A tyrosine is the most distinctive residue of this site: it offers both an aromatic ring and a hydroxyl, in a loop beside helices lined largely with greasy side chains. It belongs to CLK2, a dual specificity protein kinase, and the binder is a small helical protein. Every structure and every binding outcome here is computed from models, not measured, so read each one as a prediction.

Target, CLK2: MLRCPDIRLIDFGSATFDHEHHSKVVSTRHYRAPEVILELGWAQPCDVWSIGCILFELHLGYTLFQTHDNREHLAMMERVVGPLPTGMVHSTKTRYYPGGRLDWSDRSSAGRYVRDNCRPLRNYLSRSDDDNHRRLFDVIEAMLVHEPSERLTAARALRHPAFDRVRAAASGSA
Starting binder, the first baseline: FEAILAALNAAGGLSPDEARRVAEKRELARQAIEEMRHLRRWRRLLREFAGSGRLLERIDRWYERQRAELERIYLDAIDAV

A model of the two together, with the target as the first chain:
């Protein structure tokens, strides 16, 4: 229950909560990696997840994980990317996965919203025949991998074929 | 936010309630600084991926929208404390 600085405005009579809620107050929430939400410790791979979300938004025109709630965010992630790895689910000290399953109801209004408005990531691609679109989407898929150690690294992303034409054009033919 | 943080650090002679509010404002200001740092880093990485022209302009517009929204939200939250 110690998850956010929702204590502002006199906490509505609630107890004051600590810094484990810090950077989660604002817009960067949409780009937050699953290991950050689950408080599993994070490093540079969390930035790659964030970049993947932003590239999706820049390319497709809308926010992939448009939510303000961590349980809803995790539900969206499971819909879009697939189930979180059991290692992450069992390692978290947060209360989002009691008994190994997300504390989430598909039957609530929020649950129906997620089910109706979030699709598996590949389904967004089926609307495009453009090879450049497909290549960029391959990069996005590699960035949006739940397991941080399996996620595309920033160095490898810069060398991804999706960006080859841009780099070739910058080099020119000598 | 750095100016806000500096002013809050200089505060003294506070009641228990005032001290609690100052501490909350300080933490919000510190969080805002970290979020701005994240946005700048993400903008830099995105521009490296894009490499050229039209995508760079969209990245810069995205960055400015996020920066302005973050500033608004955090200033409002600090003022509400």
């Amino acid at each position: 229950m110690l998850r956010c600085p929702d204590i502002r405005l006199i906490d509505f009579g609630s107890a004051t909560f600590d810094h484990e809620h810090h950077s989660k107050v604002v817009s960067t929430r949409h780009y937050r990696a699953p290991e950050v939400i689950l408080e599993l410790g994070w490093a540079q791979p969390c930035d790659v997840w964030s970049i993947g979300c932003i590239l999706f938004e820049l390319h497709l025109g809308y926010t992939l994980f448009q939510t303000h709630d961590n349980r809803e965010h995790l539900a969206m992630m499971e819909r879009v990317v697939g189930p979180l790895p059991t290692g992450m689910v069992h390692s978290t000290k947060t209360r989002y996965y009691p008994g190994g399953r997300l504390d989430w109801s598909d039957r609530s209004s929020a649950g129906r919203y997620v089910r109706d408005n979030c699709r598996p990531l590949r389904n967004y691609l089926s609307r495009s025949d453009d090879d450049n679109h497909r290549r960029l989407f391959d990069v996005i898929e590699a960035m949006l991998v739940h397991e941080p150690s399996e996620r595309l690294t920033a160095a490898r992303a810069l060398r991804h074929p999706a960006f080859d034409r841009v780099r070739a054009a910058a080099s020119g033919s000598a | 936010f750095e100016a806000i943080l500096a002013a809050l650090n200089a505060a003294g002679g506070l009641s228990p309630d005032e001290a609690r509010r100052v501490a909350e404002k300080r933490e919000l200001a510190r969080q805002a600084i970290e979020e701005m740092r994240h946005l700048r880093r993400w903008r830099r990485l995105l521009r490296e991926f894009a490499g050229s022209g039209r995508l760079l302009e969209r990245i810069d517009r995205w960055y400015e929208r996020q920066r302005a929204e973050l500033e608004r939200i955090y200033l409002d939250a600090i003022d509400a404390v």

The tyrosine is the target's Y31. Around it lie loop residues S23 to T28 and helix residues including D47, I51, I54, L55, L58, L158 and F163. The binder meets them with its helices 2 and 3. A swap set that is predicted to bind better becomes the new baseline; otherwise the baseline stays.

Trial 1. Check for yourself: do E35N, L46E and F49R on helix 2, with I73N on helix 3, give the target a stronger partner than the baseline?

Result: No, a weaker one is predicted. In the baseline, E35 hydrogen-bonds to the target's T28, L46 lies against I51, I54 and L55, F49 fills a pocket of I51, M143, A157, L158 and F163, and I73 rests on V26. The variant's placement is uncertain. Polar or charged side chains probably suit the greasy spots poorly, but the four swaps can't be separated.

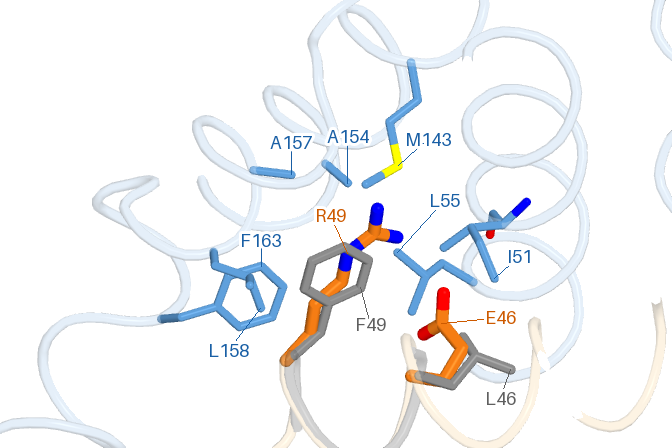
Close-up of F49R and L46E, old side chains gray, new ones orange and target residues blue, including I51, L55, L158 and F163, with the variant laid onto the earlier pose. These views use one predicted model apiece and draw its polar contacts as dashes; a bond that most other predictions lack is treated as absent in the text.

Trial 2. Working through this panel, what is your view: does E35M, alone on helix 2, make the binder stick better to the target?

Result: No, binding is predicted to get worse. The baseline's E35 both touches the target's T28 and hydrogen-bonds to it. Methionine's side chain is greasy and uncharged, so the likely loss is that hydrogen bond, though the model gives no dependable new pose to confirm it.

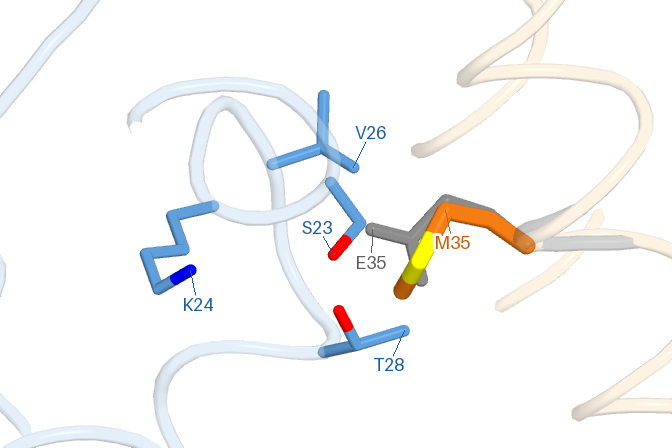
Close-up of E35M near the target's S23, K24, V26 and T28, with the variant laid onto the earlier pose.

Trial 3. Could E27M, L28A, R41V and A50L, all on helix 2, cost the binder some of its grip on the target?

Result: Yes, the grip is predicted to loosen. Only R41 has a strong baseline contact, a salt bridge with the target's D47; A50 just grazes V166, and E27 and L28 have no lasting contact. Uncharged valine can't keep the salt bridge, a plausible part of the loss, but the swaps come together and the new pose is unclear.

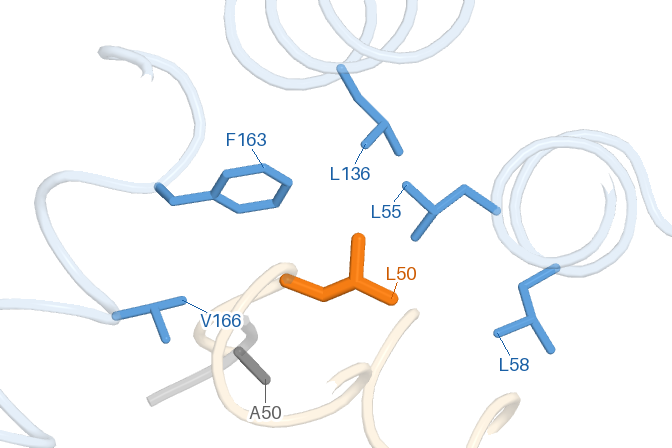
Close-up of A50L near the target's L55, L58, L136, F163 and V166.

Trial 4. Do L45D and E48L on helix 2, with I73Q and A80N on helix 3, give the target a stronger partner than the baseline?

Result: No, the predicted partner is weaker. The baseline's I73 rests on the target's V26, while L45 and E48 only brush I51 and L158, and A80 has no steady contact. Putting a charge at 45 and a polar group at 73, both beside greasy residues, may hurt; the model can't place the variant well enough to say which matters.

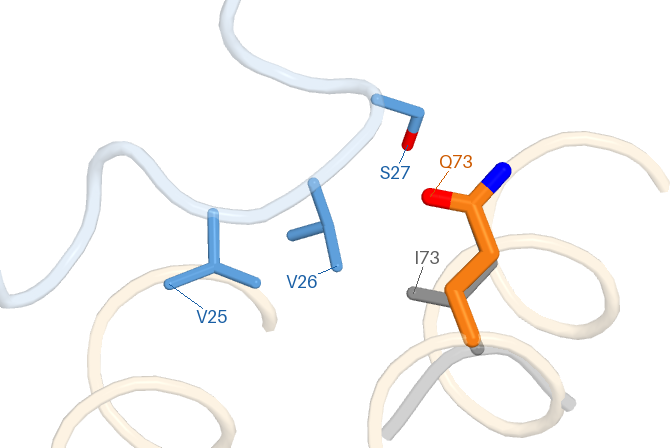
Close-up of I73Q near the target's V25, V26 and S27, with the variant laid onto the earlier pose.

Trial 5. What is your view here: do R30H, R41L and L46V on helix 2, with Q66N on helix 3, make the binder stick better?

Result: No, the prediction is worse binding. R41 has its salt bridge to the target's D47 to lose, and L46 its contacts with I51, I54 and L55. Q66 lightly touches S27, Y31 and E57, and R30 touches nothing steadily. Leucine has no charge to offer D47, a likely handicap, but no single swap can be blamed.

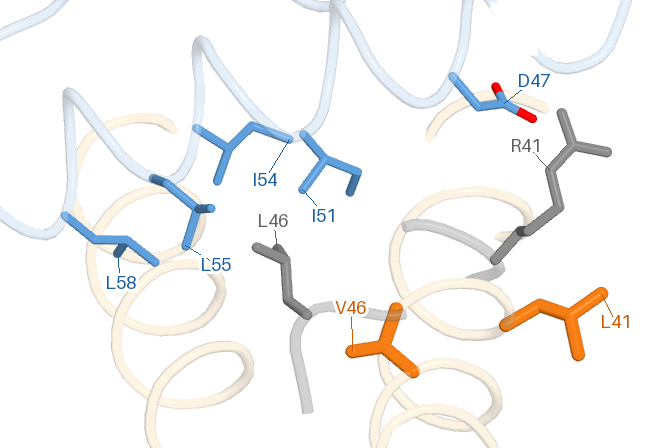
Close-up of L46V and R41L near the target's D47, I51, I54, L55 and L58, with the variant laid onto the earlier pose.

Trial 6. Could L46Y, a lone swap on helix 2, cost the binder some of its grip?

Result: Yes, a looser grip is predicted. The baseline's L46 nestles among the target's I51, I54 and L55. Tyrosine is larger and carries a polar hydroxyl, which probably fits this greasy patch less well. The variant's own contacts remain unresolved.

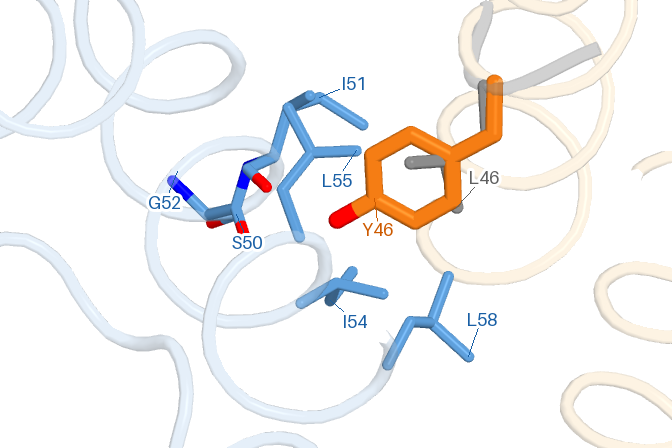
Close-up of L46Y near the target's S50, I51, G52, I54, L55 and L58, with the variant laid onto the earlier pose.

Trial 7. Is the target given a stronger partner than the baseline by L46F and F49R on helix 2, S52W in the following loop and A80M on helix 3?

Result: No, a weaker one is expected. L46 and F49 both sit on greasy target residues in the baseline, S52 only skims V166, and A80 is not in steady contact. A charged arginine in place of F49 is a probable problem, yet the set is tested whole and its pose is not trustworthy.

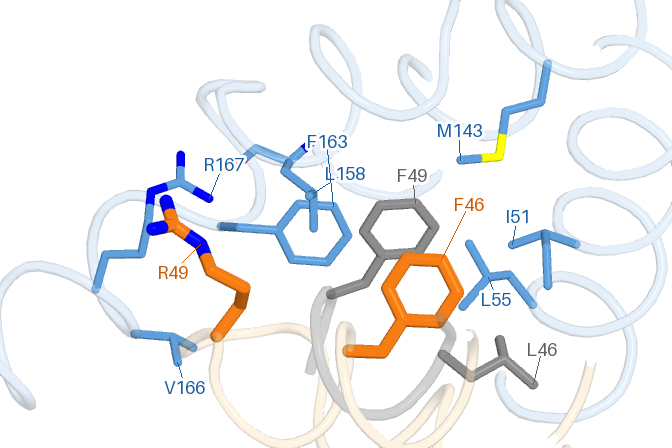
Close-up of F49R and L46F near the target's I51, L55, M143, L158, F163, V166 and R167, with the variant laid onto the earlier pose.

Trial 8. Would you say that L46Y, E48M and F49I on helix 2, with A80R on helix 3, make the binder stick better to the target?

Result: No, binding is predicted to worsen. L46Y is already predicted to weaken binding alone, so it may contribute here. F49I keeps a greasy side chain but gives up the aromatic ring that meets the target's I51, M143, A157, L158 and F163. How much each swap matters stays open, as the modelled placement is doubtful.

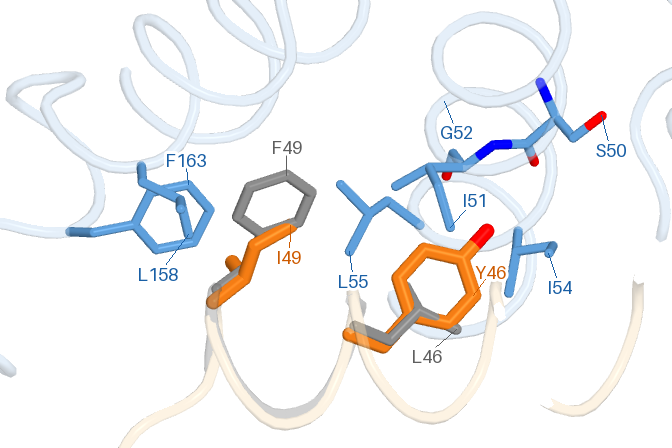
Close-up of F49I and L46Y near the target's I51, I54, L55, L158 and F163, with the variant laid onto the earlier pose.

Trial 9. Could W62V, on helix 3, cost the binder some of its grip on the target?

Result: Yes, the grip is predicted to weaken. The baseline's W62 hydrogen-bonds to the target's Y31 and lies against Y31, I54 and L58. Valine is much smaller and its side chain can't hydrogen-bond, so it likely gives up both kinds of contact. The new pose is too uncertain to read directly.

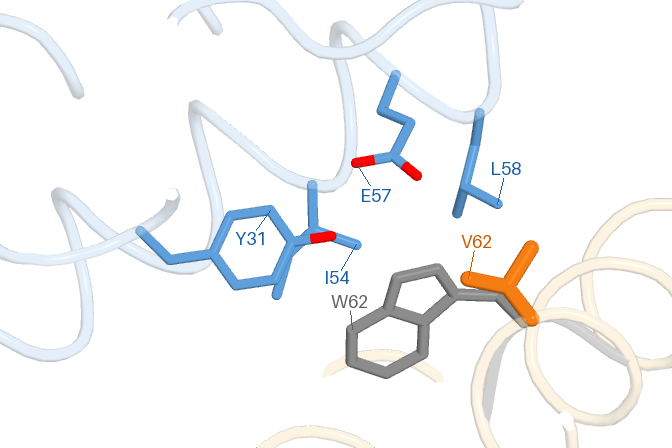
Close-up of W62V near the target's Y31, I54, E57 and L58, with the variant laid onto the earlier pose.

Trial 10. Does W62M, at the same helix 3 position, give the target a stronger partner than the baseline?

Result: No, again a weaker partner is predicted. Methionine is longer than valine and still greasy, but it lacks tryptophan's aromatic ring and the hydrogen bond to the target's Y31. That probably explains the loss, although the model offers no reliable placement.

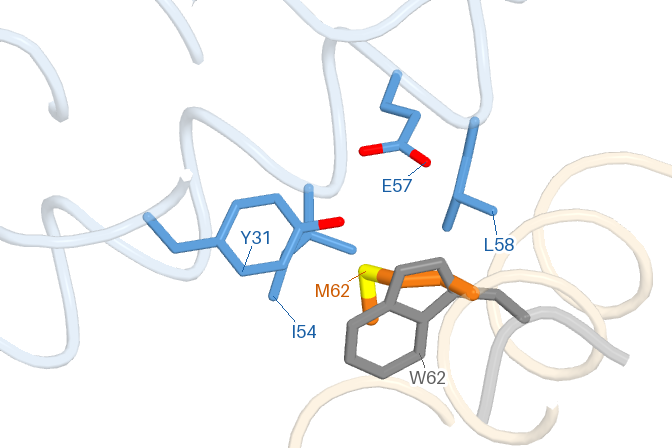
Close-up of W62M near the target's Y31, I54, E57 and L58, with the variant laid onto the earlier pose.

Trial 11. What do you expect of H38K, a single swap on helix 2: does it make the binder stick better?

Result: Yes, binding is predicted to improve by a large margin, and H38K is carried forward. H38 has no steady contact; K38 lightly meets the target's T28. The pose shifts, and the binder's E48 now rests against L158. These modest gains don't explain the size of the change.

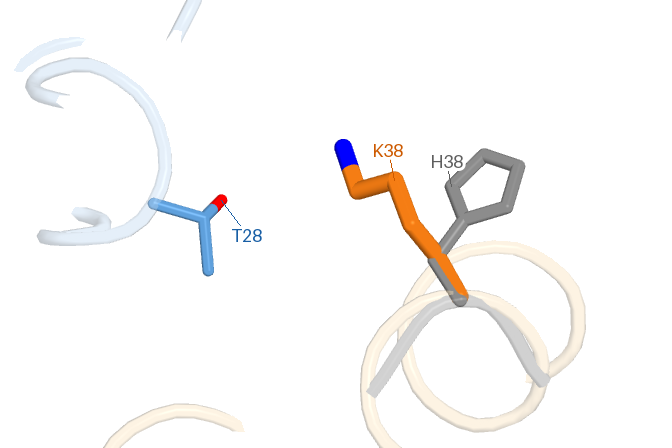
Close-up of H38K near the target's T28, with the old binder laid onto the new pose.

Trial 12. Could E24K, L45K and F49A on helix 2, with L56F on helix 3, cost the binder some of its grip?

Result: Yes, the grip is predicted to loosen greatly. The baseline's L45 lies on the target's I51, and F49 fills its greasy pocket; E24 only skims H19, and L56 has no steady contact. Lysine's charge and alanine's small size probably leave those greasy surfaces poorly covered, but the swaps are not isolated and the pose is unsettled.

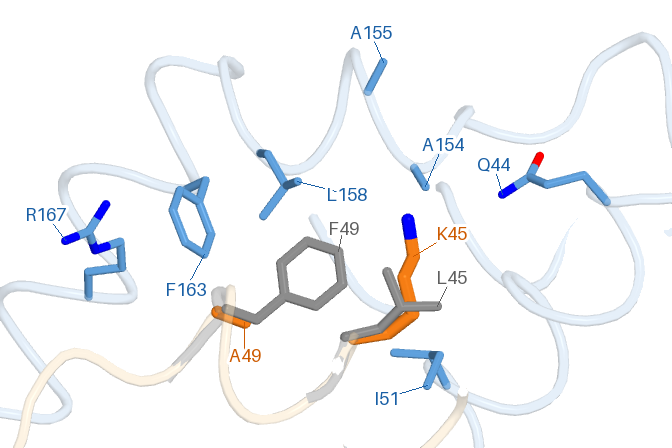
Close-up of F49A and L45K near the target's I51, A154, L158, F163 and R167, with the variant laid onto the earlier pose.

Trial 13. Do Q31E, M36E, L45F and F49L, all on helix 2, give the target a stronger partner than the baseline?

Result: Yes, a stronger one is predicted, and all four swaps are carried forward. E31 gains hydrogen bonds to the backbone of the target's K24 and V25. F45 adds A154 and L158 to the old contact with I51. L49 keeps A157, L158 and F163, loses I51 and M143, and its backbone hydrogen-bonds to R167. E36 touches nothing steadily. The pose also shifts, and K38 now hydrogen-bonds to T28. The larger, aromatic F45 plausibly helps cover the greasy surface, but the credit is shared.

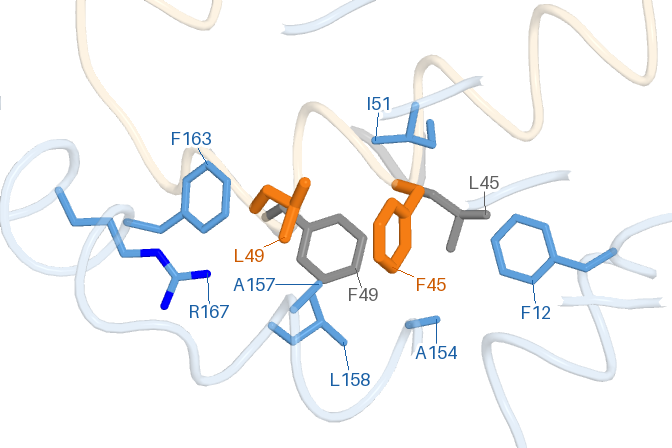
Close-up of F49L and L45F near the target's I51, A154, A157, L158, F163 and R167, with the old binder laid onto the new pose.

Trial 14. How do you judge W42V and L46F on helix 2, with R58Y and E69D on helix 3: do they make the binder stick better?

Result: No, binding is predicted to be far worse. The baseline's W42 spans the target's T28, Y31, S50, I51 and I54 and hydrogen-bonds to D47. Small valine probably can't cover that ground. L46 also changes, while R58 and E69 only lightly touch L58 and S27. Without a firm pose, the blame can't be divided.

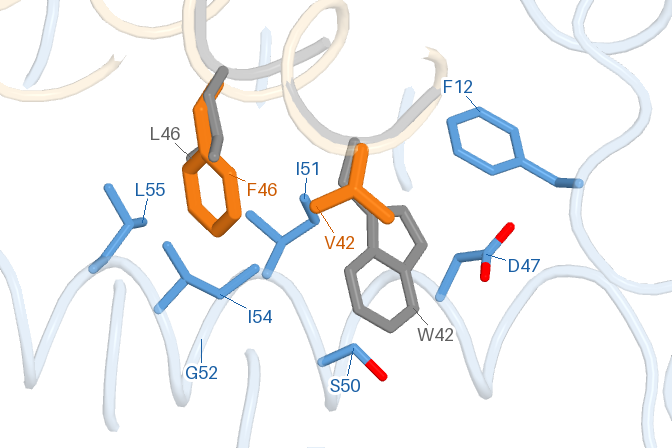
Close-up of W42V and L46F near the target's D47, S50, I51, I54 and L55, with the variant laid onto the earlier pose.

Trial 15. Could E31P, E35K and L46M on helix 2, with E69D on helix 3, cost the binder some of its grip?

Result: Yes, a weaker grip is predicted. The binder takes a different pose: P31 meets the target's I7 and F17, and K35 meets I7, L9 and F12. Both original glutamates' hydrogen bonds around K24 to T28 are gone. M46 keeps I51 and L55 but not I54, and D69 loses E69's slight touch on S27. Losing two negative charges may favor the move, though the set can't show which swap drives it.

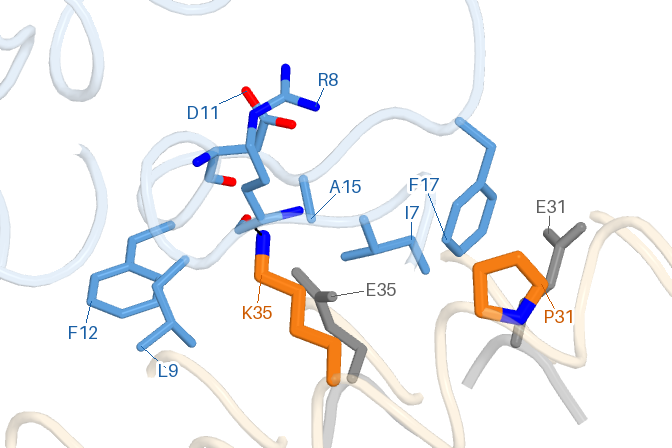
Close-up of E35K and E31P near the target's I7, L9, D11, F12 and F17, with the old binder laid onto the new pose.

Trial 16. Is a stronger partner than the baseline made by F45K and E48D on helix 2, S52K in the loop and Q66Y on helix 3?

Result: No, a much weaker one is predicted. F45 covers the target's I51, A154 and L158, where a charged lysine is probably a poor match. E48 also rests on L158, Q66 hydrogen-bonds to Y31, and S52 lightly touches V166 and A170. All four change at once, and no new contact can be read with confidence.

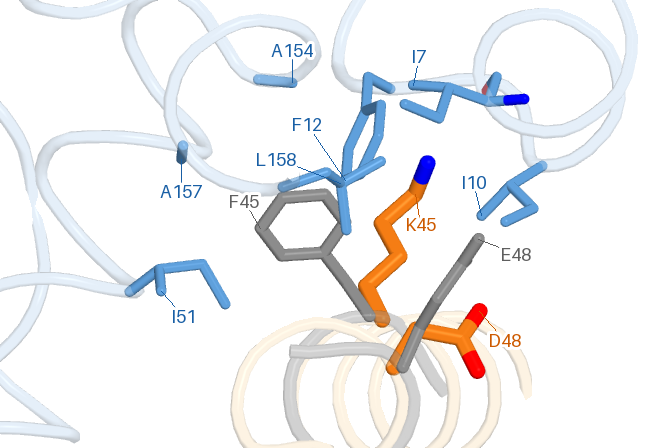
Close-up of F45K and E48D near the target's I51, A154, A157 and L158, with the variant laid onto the earlier pose.

Trial 17. What about K38Q, L46M and A50K on helix 2, with A77S on helix 3: do they make the binder stick better?

Result: No, much worse binding is predicted. In the baseline, K38 forms a salt bridge with the target's E20 and hydrogen-bonds to T28. Neutral glutamine can't keep that salt bridge, a likely cost. L46 has its greasy contacts at stake too, whereas A50 and A77 make only slight ones. The variant's pose is unclear, so the shares are unknown.

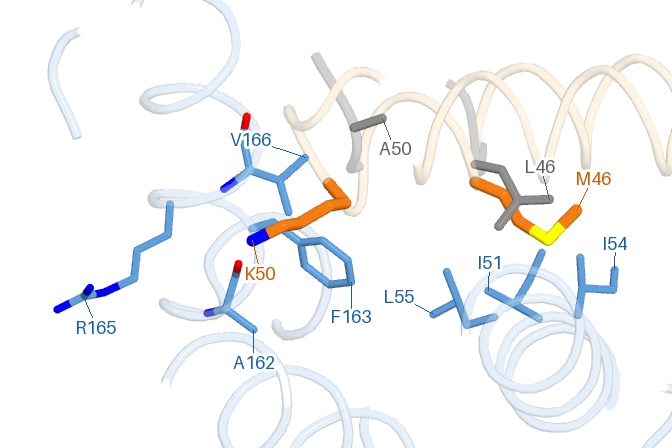
Close-up of L46M and A50K near the target's I51, I54, L55, F163 and V166, with the variant laid onto the earlier pose.

Trial 18. Could R41V, alone on helix 2, cost the binder some of its grip on the target?

Result: Yes, the grip is predicted to loosen. R41's salt bridge with the target's D47 disappears, and V41 rests on D11 and F12 instead. The pose shifts: K38 and L39 leave T28, and W42 leaves Y31. New contacts from R58 and I59 to L58 apparently don't compensate. Valine's lack of charge is the simplest explanation.

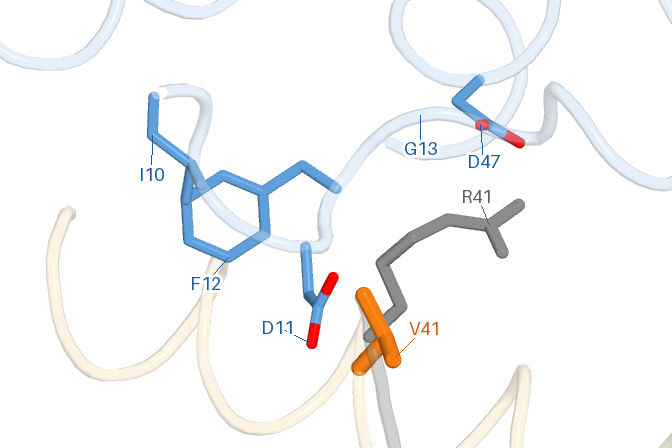
Close-up of R41V near the target's I10, D11, F12, G13 and D47.

The best design overall is therefore the baseline set in trial 13. It carries H38K, Q31E, M36E, L45F and F49L, and is predicted to bind far better than the starting design.

Final binder: FEAILAALNAAGGLSPDEARRVAEKRELAREAIEEERKLRRWRRFLRELAGSGRLLERIDRWYERQRAELERIYLDAIDAV

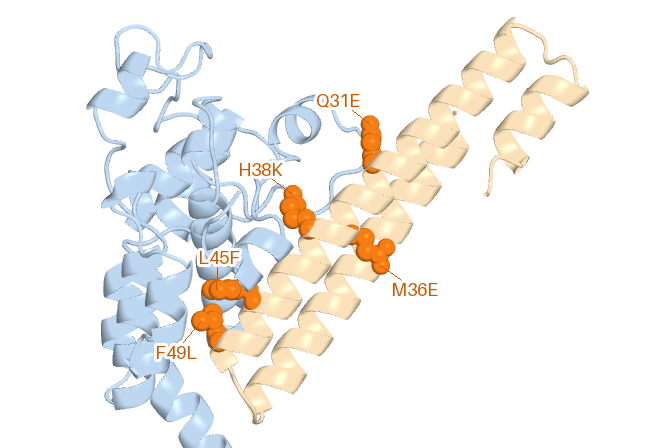
The whole final complex, target pale blue and binder pale orange, with the side chains that differ from the start as orange spheres.

What does this target want from a binder? The predictions favor a greasy strip on helix 2 flanked by well-placed charges. Position 46 favors leucine against the target's I51, I54 and L55: tyrosine is predicted to be worse alone, and every other replacement appears in a losing set. Position 45 seems to suit phenylalanine, while aspartate and lysine appear only in losing sets. Position 49 holds leucine in the best design; arginine, alanine and isoleucine fare badly, though always in company.

Tryptophan is favored at 62, where valine and methionine each lose alone, and probably at 42, where valine is tried only within a set. Among the charges, the clearest cases are R41, facing the target's D47, and K38, near E20 and T28. A glutamate at 35 is favored over methionine, and one at 31 looks useful beside K24 and V25, though it arrives with other swaps.

The predictions advise against putting charge on the greasy patch, trimming the tryptophans, or neutralizing the charges that meet the target's D47 and T28.